The surface covered by this nanobody is a mostly helical patch of an ArsR/SmtB family transcription factor from Actinomycetes, where leucines and other nonpolar residues lie among arginines and glutamates.

Target sequence: MLGRARAGLLEALRSPATTTELARALGVTPSAVSQHLRVLREAGLAERERSGRHVVHGITALGTSLLA

Starting nanobody: QVQLVESGGGSVQAGGSLRLSCVASGDTPRVKLLGWFRQAPGKEREGVAALIVVLGKAYYADSVKGRFTVSLDNAKNTVYLQMNSLKPEDTALYYCAAQQGRIKGLFSVEEFDYWGQGTQVTVSA

The predicted pose of the binder on its target:
Amino acid sequence: MLGRARAGLLEALRSPATTTELARALGVTPSAVSQHLRVLREAGLAERERSGRHVVHGITALGTSLLA
Amino acid sequence: QVQLVESGGGSVQAGGSLRLSCVASGDTPRVKLLGWFRQAPGKEREGVAALIVVLGKAYYADSVKGRFTVSLDNAKNTVYLQMNSLKPEDTALYYCAAQQGRIKGLFSVEEFDYWGQGTQVTVSA
């Protein structure tokens, strides 16, 4: 079921968001979201960017293509 | 740093089924994509199926959709290819392959880092 949770997170990343926003949207803890995001980044499906004091997460071009 | 060993090949009549296994060992936590490829005599190696490990999502070549299914047993580090409704055209040497780290493409032979020795599948009319 972790793969299903990560697929749902990848769908949510079509709109860039912070860890807290993703946790709220998906009804899971920020810690769980952070772990999933790291795995998705390591696979090249998600990326992050610092925007001031916040980290914003988004989907990569490869990640988008896998959802189509 | 990753070793892949296929098994389960053999001879069957058209319409039959086979299940291939591929056991992975070594630095497997960094493997993010597992693929099945095949090569018929005189032909180029072609992608058959791919599994995005982190998503648990599988992708298939058009020629095998609906007939072949990929699955993963994480506890055994084993990926399976269930091949149903086999045709003579499926006759080939089947390879298990892996991409470590960032995924670069699902079916491009040159982007897969590790390969098994292959297991022969022969489908008679």

The structures and binding effects described here, however plausible, are computed rather than measured. Numbering is sequential along each chain, not by an antibody scheme, and residues belong to the nanobody unless marked as the target's.

At the start, Lys32 in CDR1 forms a salt bridge with target Glu42. CDR2 contacts the target through Ile52, Val54, Leu55 and Tyr59, and CDR3 through Arg102, Ile103 and Leu106.

## Mutant 1

On this prediction, Gly101Met, Arg102Gln and Ile103Tyr in CDR3 would make binding weaker. Originally, Arg102 hydrogen-bonds to the backbone of target Arg41, while Ile103 pairs backbones with target Ala43 and rests against target Leu62. The mutant cannot be placed reliably, so the responsible change is unknown.

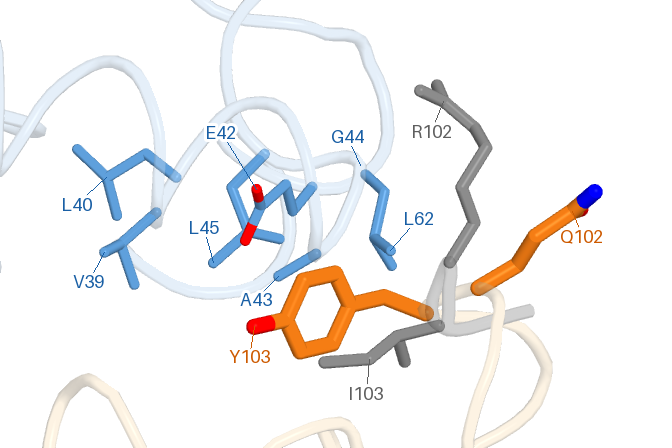
Ile103Tyr and Arg102Gln overlaid on the earlier pose near target Glu42, Ala43 and Leu62, with old side chains gray, new ones orange and target residues blue. The close-ups each come from a single predicted structure, whose polar contacts are dashed; the discussion ignores those that don't recur across predictions.

## Mutant 2

With Gly101Asn and Ile103Tyr, predicted affinity decreases. Gly101 only grazes target Glu42 and Ala43, but glycine permits backbone shapes that other residues resist. No dependable complex emerges, so loop strain and crowding by the tyrosine both remain possibilities.

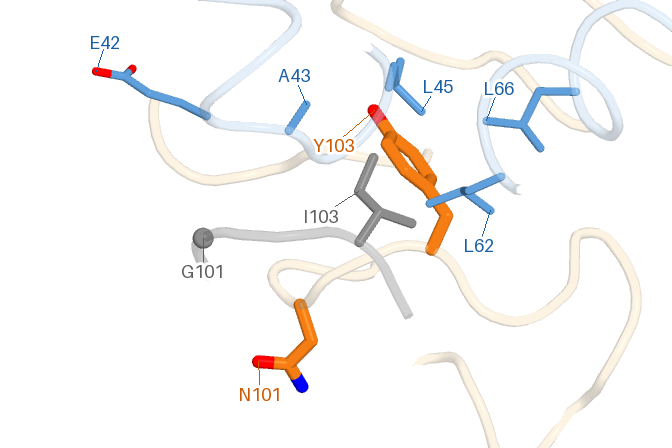
Ile103Tyr and Gly101Asn near target Glu42, Ala43 and Leu62.

## Mutant 3

For Lys57Arg and Tyr59Asn in CDR2, the prediction is enhanced binding. Lys57 hardly reaches target Leu66, whereas Arg57 hydrogen-bonds to the backbone of target Leu67. Asn59 gives up the tyrosine's packing and hydrogen bond with target Leu66. Elsewhere, Arg102 gains a backbone pairing with target Glu42, and Leu55 leaves target Arg6. The new bonds may outweigh the losses, and both mutations are carried forward.

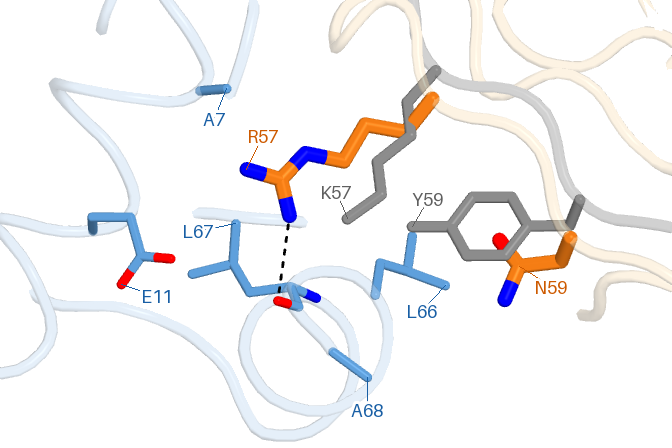
Lys57Arg and Tyr59Asn near target Glu11, Leu66 and Leu67.

## Mutant 4

The Gly101Val, Ile103Arg mutant is predicted to fall far short of the best design so far. Its position on the target is uncertain. Arginine would bring a charge to where isoleucine meets nonpolar target Leu62, and branched valine may restrict the loop.

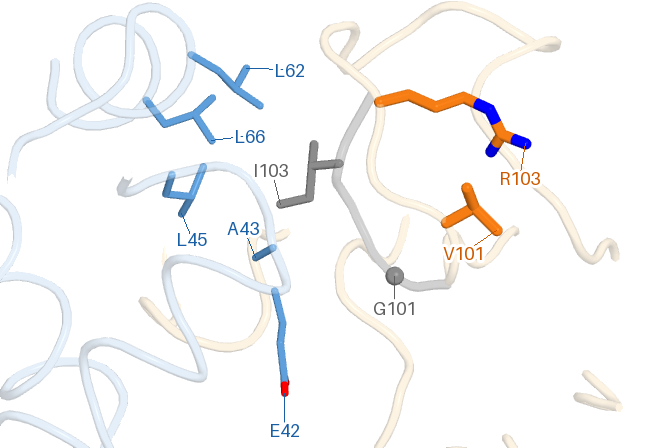
Ile103Arg and Gly101Val overlaid on the earlier pose near target Ala43 and Leu62.

## Mutant 5

Due to Val54Leu alone, the modelled interaction is severely undermined. Val54 sits against target Val39 and Ala43, and its backbone hydrogen-bonds to target Arg6. Leucine is also nonpolar but longer, and it yields no convincing complex, which suggests there is little spare room here.

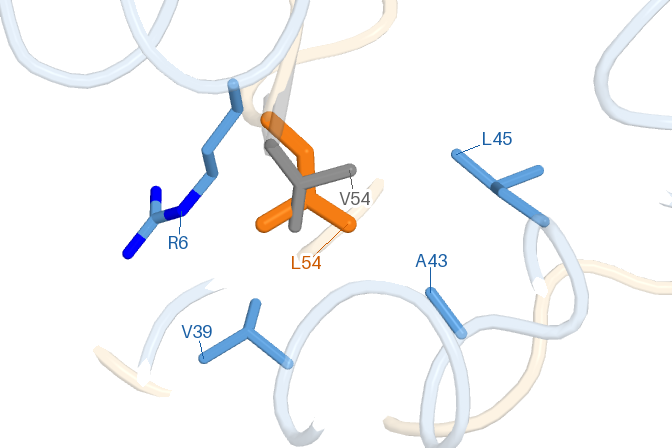
Val54Leu near target Arg6, Val39 and Ala43.

## Mutant 6

On this prediction, Arg57Leu and Arg102Glu would make binding much weaker. Leucine's side chain cannot replace the hydrogen bond to target Leu67, and glutamate may be repelled by target Glu42. Without a trustworthy structure, both explanations are inferences.

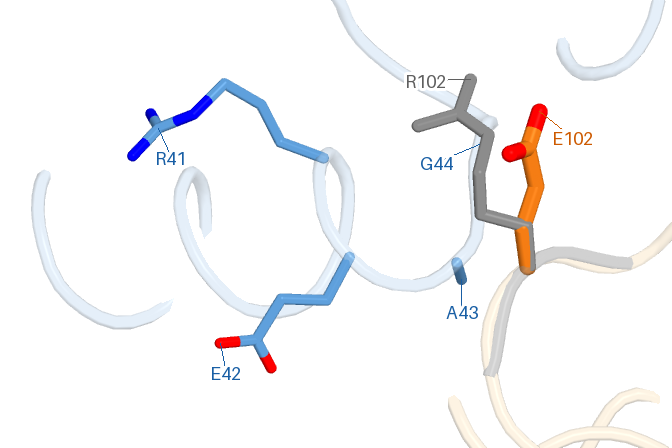
Arg102Glu near target Arg41, Glu42 and Gly44.

## Mutant 7

With Gly101Trp and Arg102Leu, affinity is expected to drop sharply. Arg102 pairs with target Glu42 through its backbone, which leucine could in principle also do. The binding mode is unresolved, but a bulky tryptophan next door might distort that stretch.

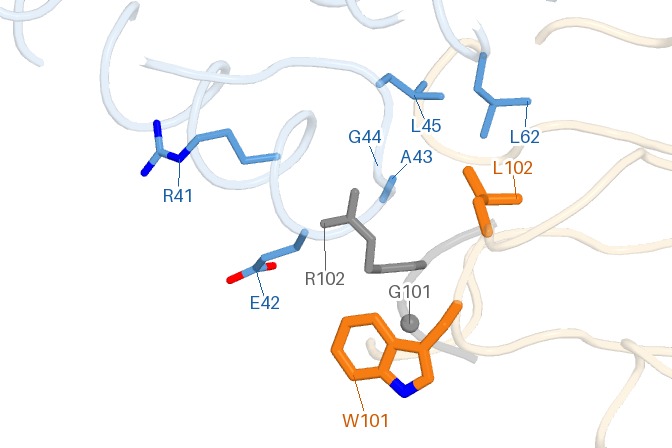
Arg102Leu and Gly101Trp overlaid on the earlier pose near target Glu42, Ala43 and Gly44.

## Mutant 8

For Arg57Leu and Asn59Tyr, the predicted call is reduced binding. Tyr59 recovers its packing and hydrogen bond with target Leu66, but Leu57 loses the bond to target Leu67 and finds no lasting partner. Nearby packing shifts too, with Val54 leaving target Ala43. The tyrosine apparently cannot make up for the missing arginine.

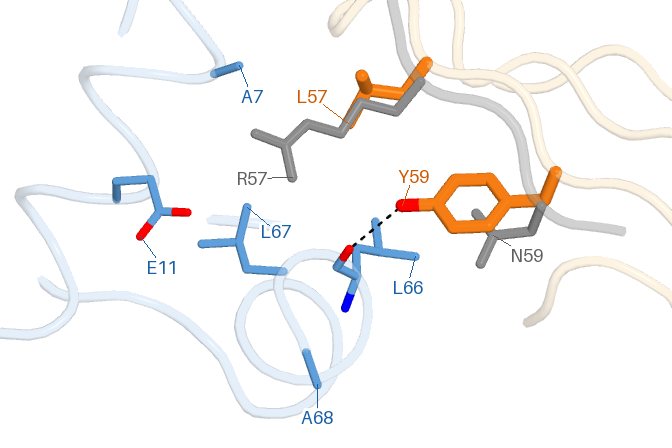
Arg57Leu and Asn59Tyr near target Glu11, Leu66 and Leu67.

## Mutant 9

The Ile52Leu, Leu55Trp, Arg57Leu mutant greatly underperforms the best design so far in predicted binding. Ile52 touches target Leu66, and Leu55 nestles among target Ala7, Leu10 and Leu45. Tryptophan may be too large there, but the arginine is also gone, and no reliable structure separates these effects.

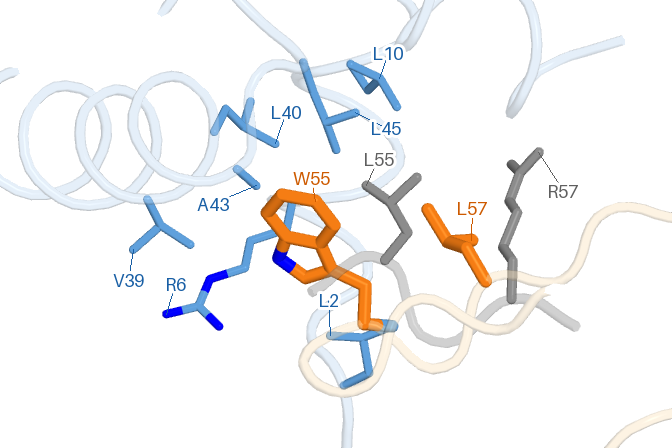
Leu55Trp and Arg57Leu with target Arg6, Leu10 and Leu45.

## Mutant 10

With Leu55Thr and Gly101Lys, the computed interaction is greatly weakened. Threonine is shorter and more polar than leucine, so it probably covers the nonpolar patch poorly, while lysine adds bulk and charge to CDR3. The new contacts cannot be established.

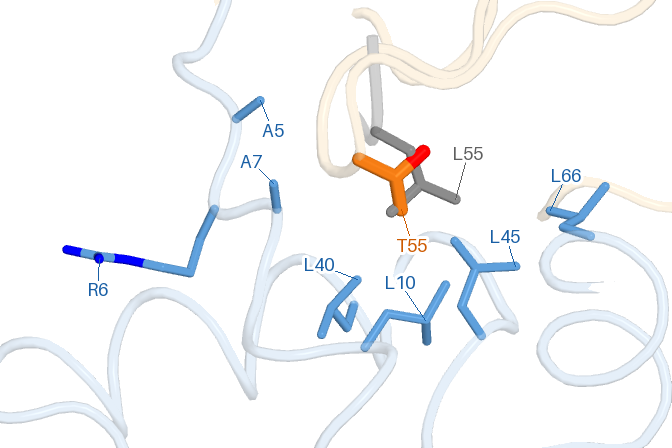
Leu55Thr near target Ala7, Leu10 and Leu45.

## Mutant 11

On this prediction, Lys32Glu and Leu106Tyr would make binding far weaker. In the best design so far, Lys32 lies against target Ala43 and Leu106 against target Leu66. The mutant has no clear placement, though an acid near target Glu42 and a larger, more polar ring at 106 could each be costly.

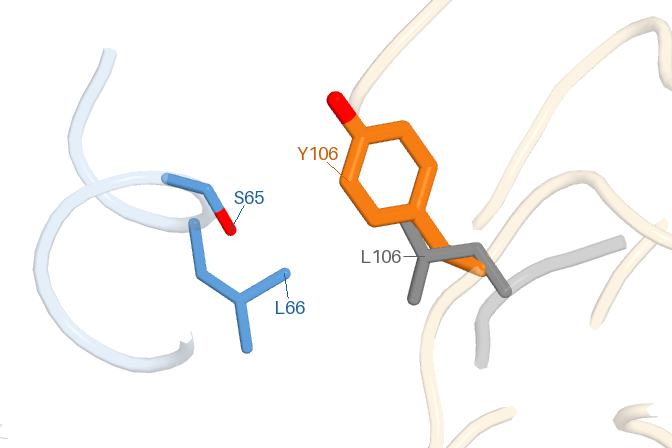
Leu106Tyr near target Ser65 and Leu66.

## Mutant 12

With Lys32Glu and Gly101Ala, predicted affinity falls steeply, and the complex is again poorly defined. Repulsion from target Glu42 would fit both mutants carrying Glu32. However, every mutant replacing Gly101 has also fared worse, so even alanine may contribute.

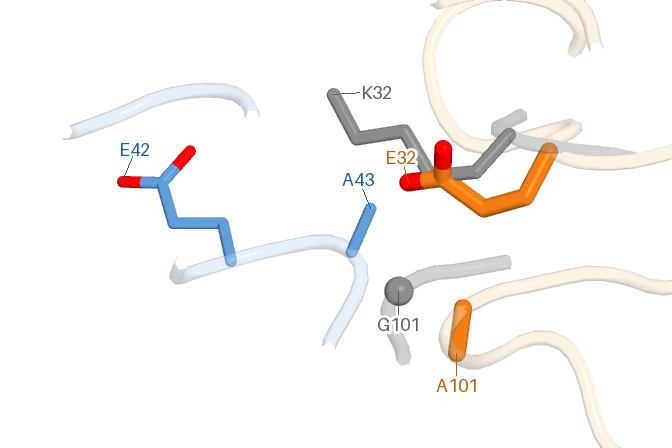
Lys32Glu and Gly101Ala near target Glu42 and Ala43.

## Mutant 13

For Val54Gln, Arg57Phe and Ile103Phe, the prediction is greatly reduced binding. The mutations enlarge the side chains facing target Val39 and Leu62 and remove the hydrogen-bond donor to target Leu67. Any of these could matter, and the model is too uncertain to say which.

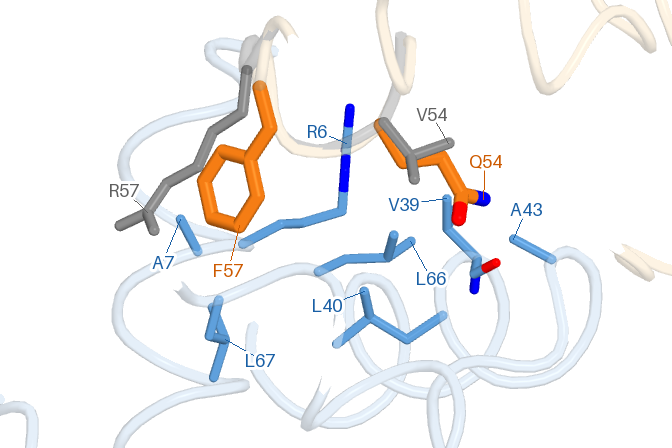
Arg57Phe and Val54Gln overlaid on the earlier pose near target Arg6, Val39 and Leu67.

## Mutant 14

The Lys32Tyr mutant far outperforms the best design so far in predicted binding. Where lysine rests only on target Ala43, tyrosine spreads across target Val39, Glu42 and Ala43 and hydrogen-bonds to that glutamate. The gain belongs to this single mutation, probably because the ring covers nonpolar surface while offering a polar partner to the acid. Tyr32 is carried forward.

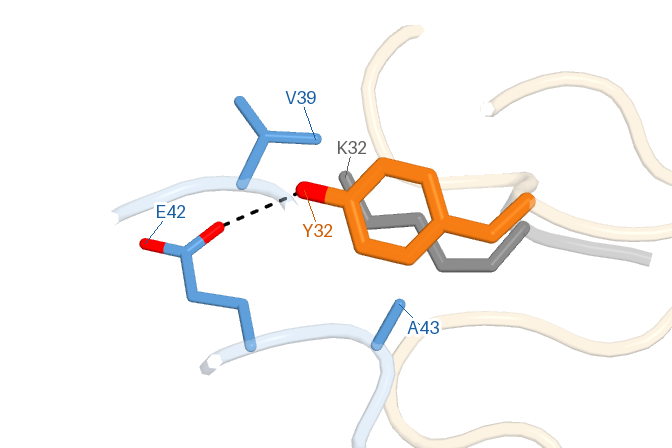
Lys32Tyr near target Val39, Glu42 and Ala43.

## Mutant 15

Due to Leu106Phe, the modelled interaction is undermined. Phenylalanine still touches target Leu66, as Leu55 now does too, but Arg57 loses its bond to target Leu67. The ring may nudge the interface, although the contacts do not clearly explain the result.

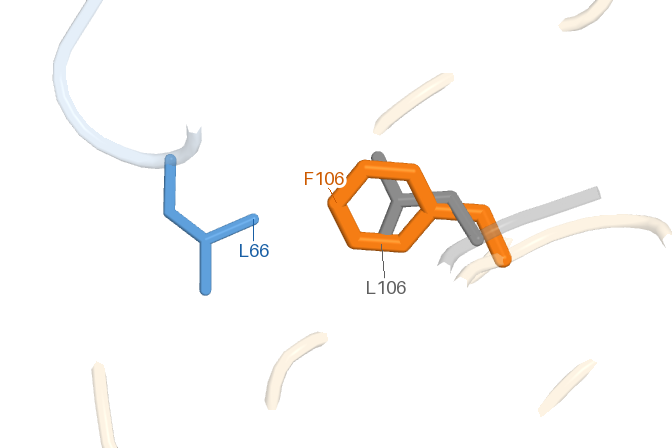
Leu106Phe beside target Leu66.

## Mutant 16

On this prediction, Ile52Val, Asn59Tyr and Glu111Asp would make binding stronger. Val52 keeps contact with target Leu66, Leu55 joins it, and Tyr59 again lies against that leucine and bonds to its backbone. Arg57 lets go of target Leu67 but forms a salt bridge with target Glu11 in this design. Position 111 in CDR3 has no persistent contact before or after. Fuller burial of target Leu66 may explain the gain, though no mutation is isolated. All three are kept.

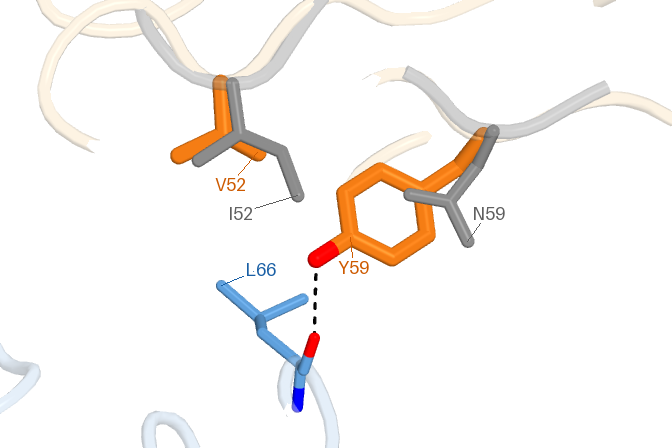
Ile52Val and Asn59Tyr beside target Leu66.

## Mutant 17

With Tyr32Ser, affinity is expected to decrease. Serine loses the tyrosine's contacts with target Val39, Glu42 and Ala43. Val54 regains target Ala43, but the Arg57 salt bridge disappears. A hydroxyl without the ring's reach and surface seems insufficient, so Tyr32 stays.

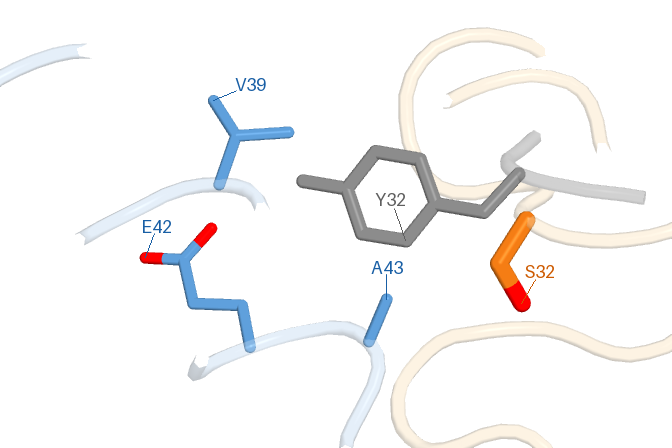
Tyr32Ser near target Val39, Glu42 and Ala43.

## What the target wants

The best design overall is mutant 16, which is predicted to bind far better than the start and has a confidently modelled interface. It carries Lys32Tyr, Ile52Val, Lys57Arg and Glu111Asp, with the original Tyr59 restored.

Final sequence: QVQLVESGGGSVQAGGSLRLSCVASGDTPRVYLLGWFRQAPGKEREGVAALVVVLGRAYYADSVKGRFTVSLDNAKNTVYLQMNSLKPEDTALYYCAAQQGRIKGLFSVEDFDYWGQGTQVTVSA

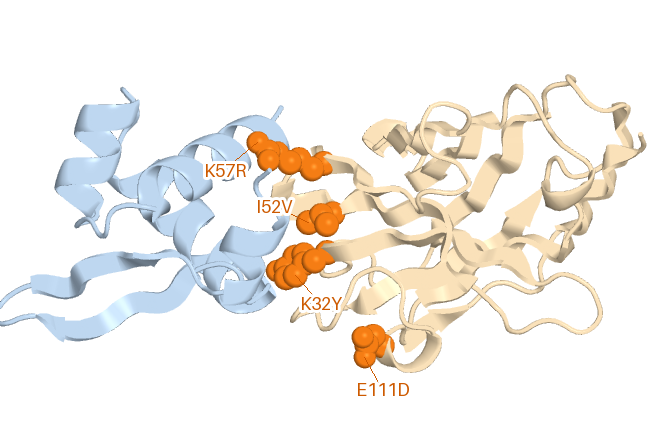
The whole final complex, with the target pale blue, the nanobody pale orange and side chains that differ from the start as orange spheres.

The predictions most clearly favor tyrosine at 32, covering target Val39 and Ala43 while bonding to target Glu42. They favor aliphatic side chains of modest size on the nonpolar surface: Val54 on target Val39, Leu55 among target Ala7, Leu10 and Leu45, Ile103 on target Leu62, and Val52 and Leu106 around target Leu66. Tyr59 adds packing and a hydrogen bond at that leucine, and Arg57 supplies a positive partner for target Glu11. In CDR3, they favor keeping Gly101, Arg102 and Ile103, a stretch that pairs with the backbone of target Glu42 and Ala43.

Single mutations argue against extra bulk at 54 or 106 and against a small side chain at 32. Less directly, combined mutations argue against acids near target Glu42, nonpolar residues at 57, and replacing Leu55 or Gly101.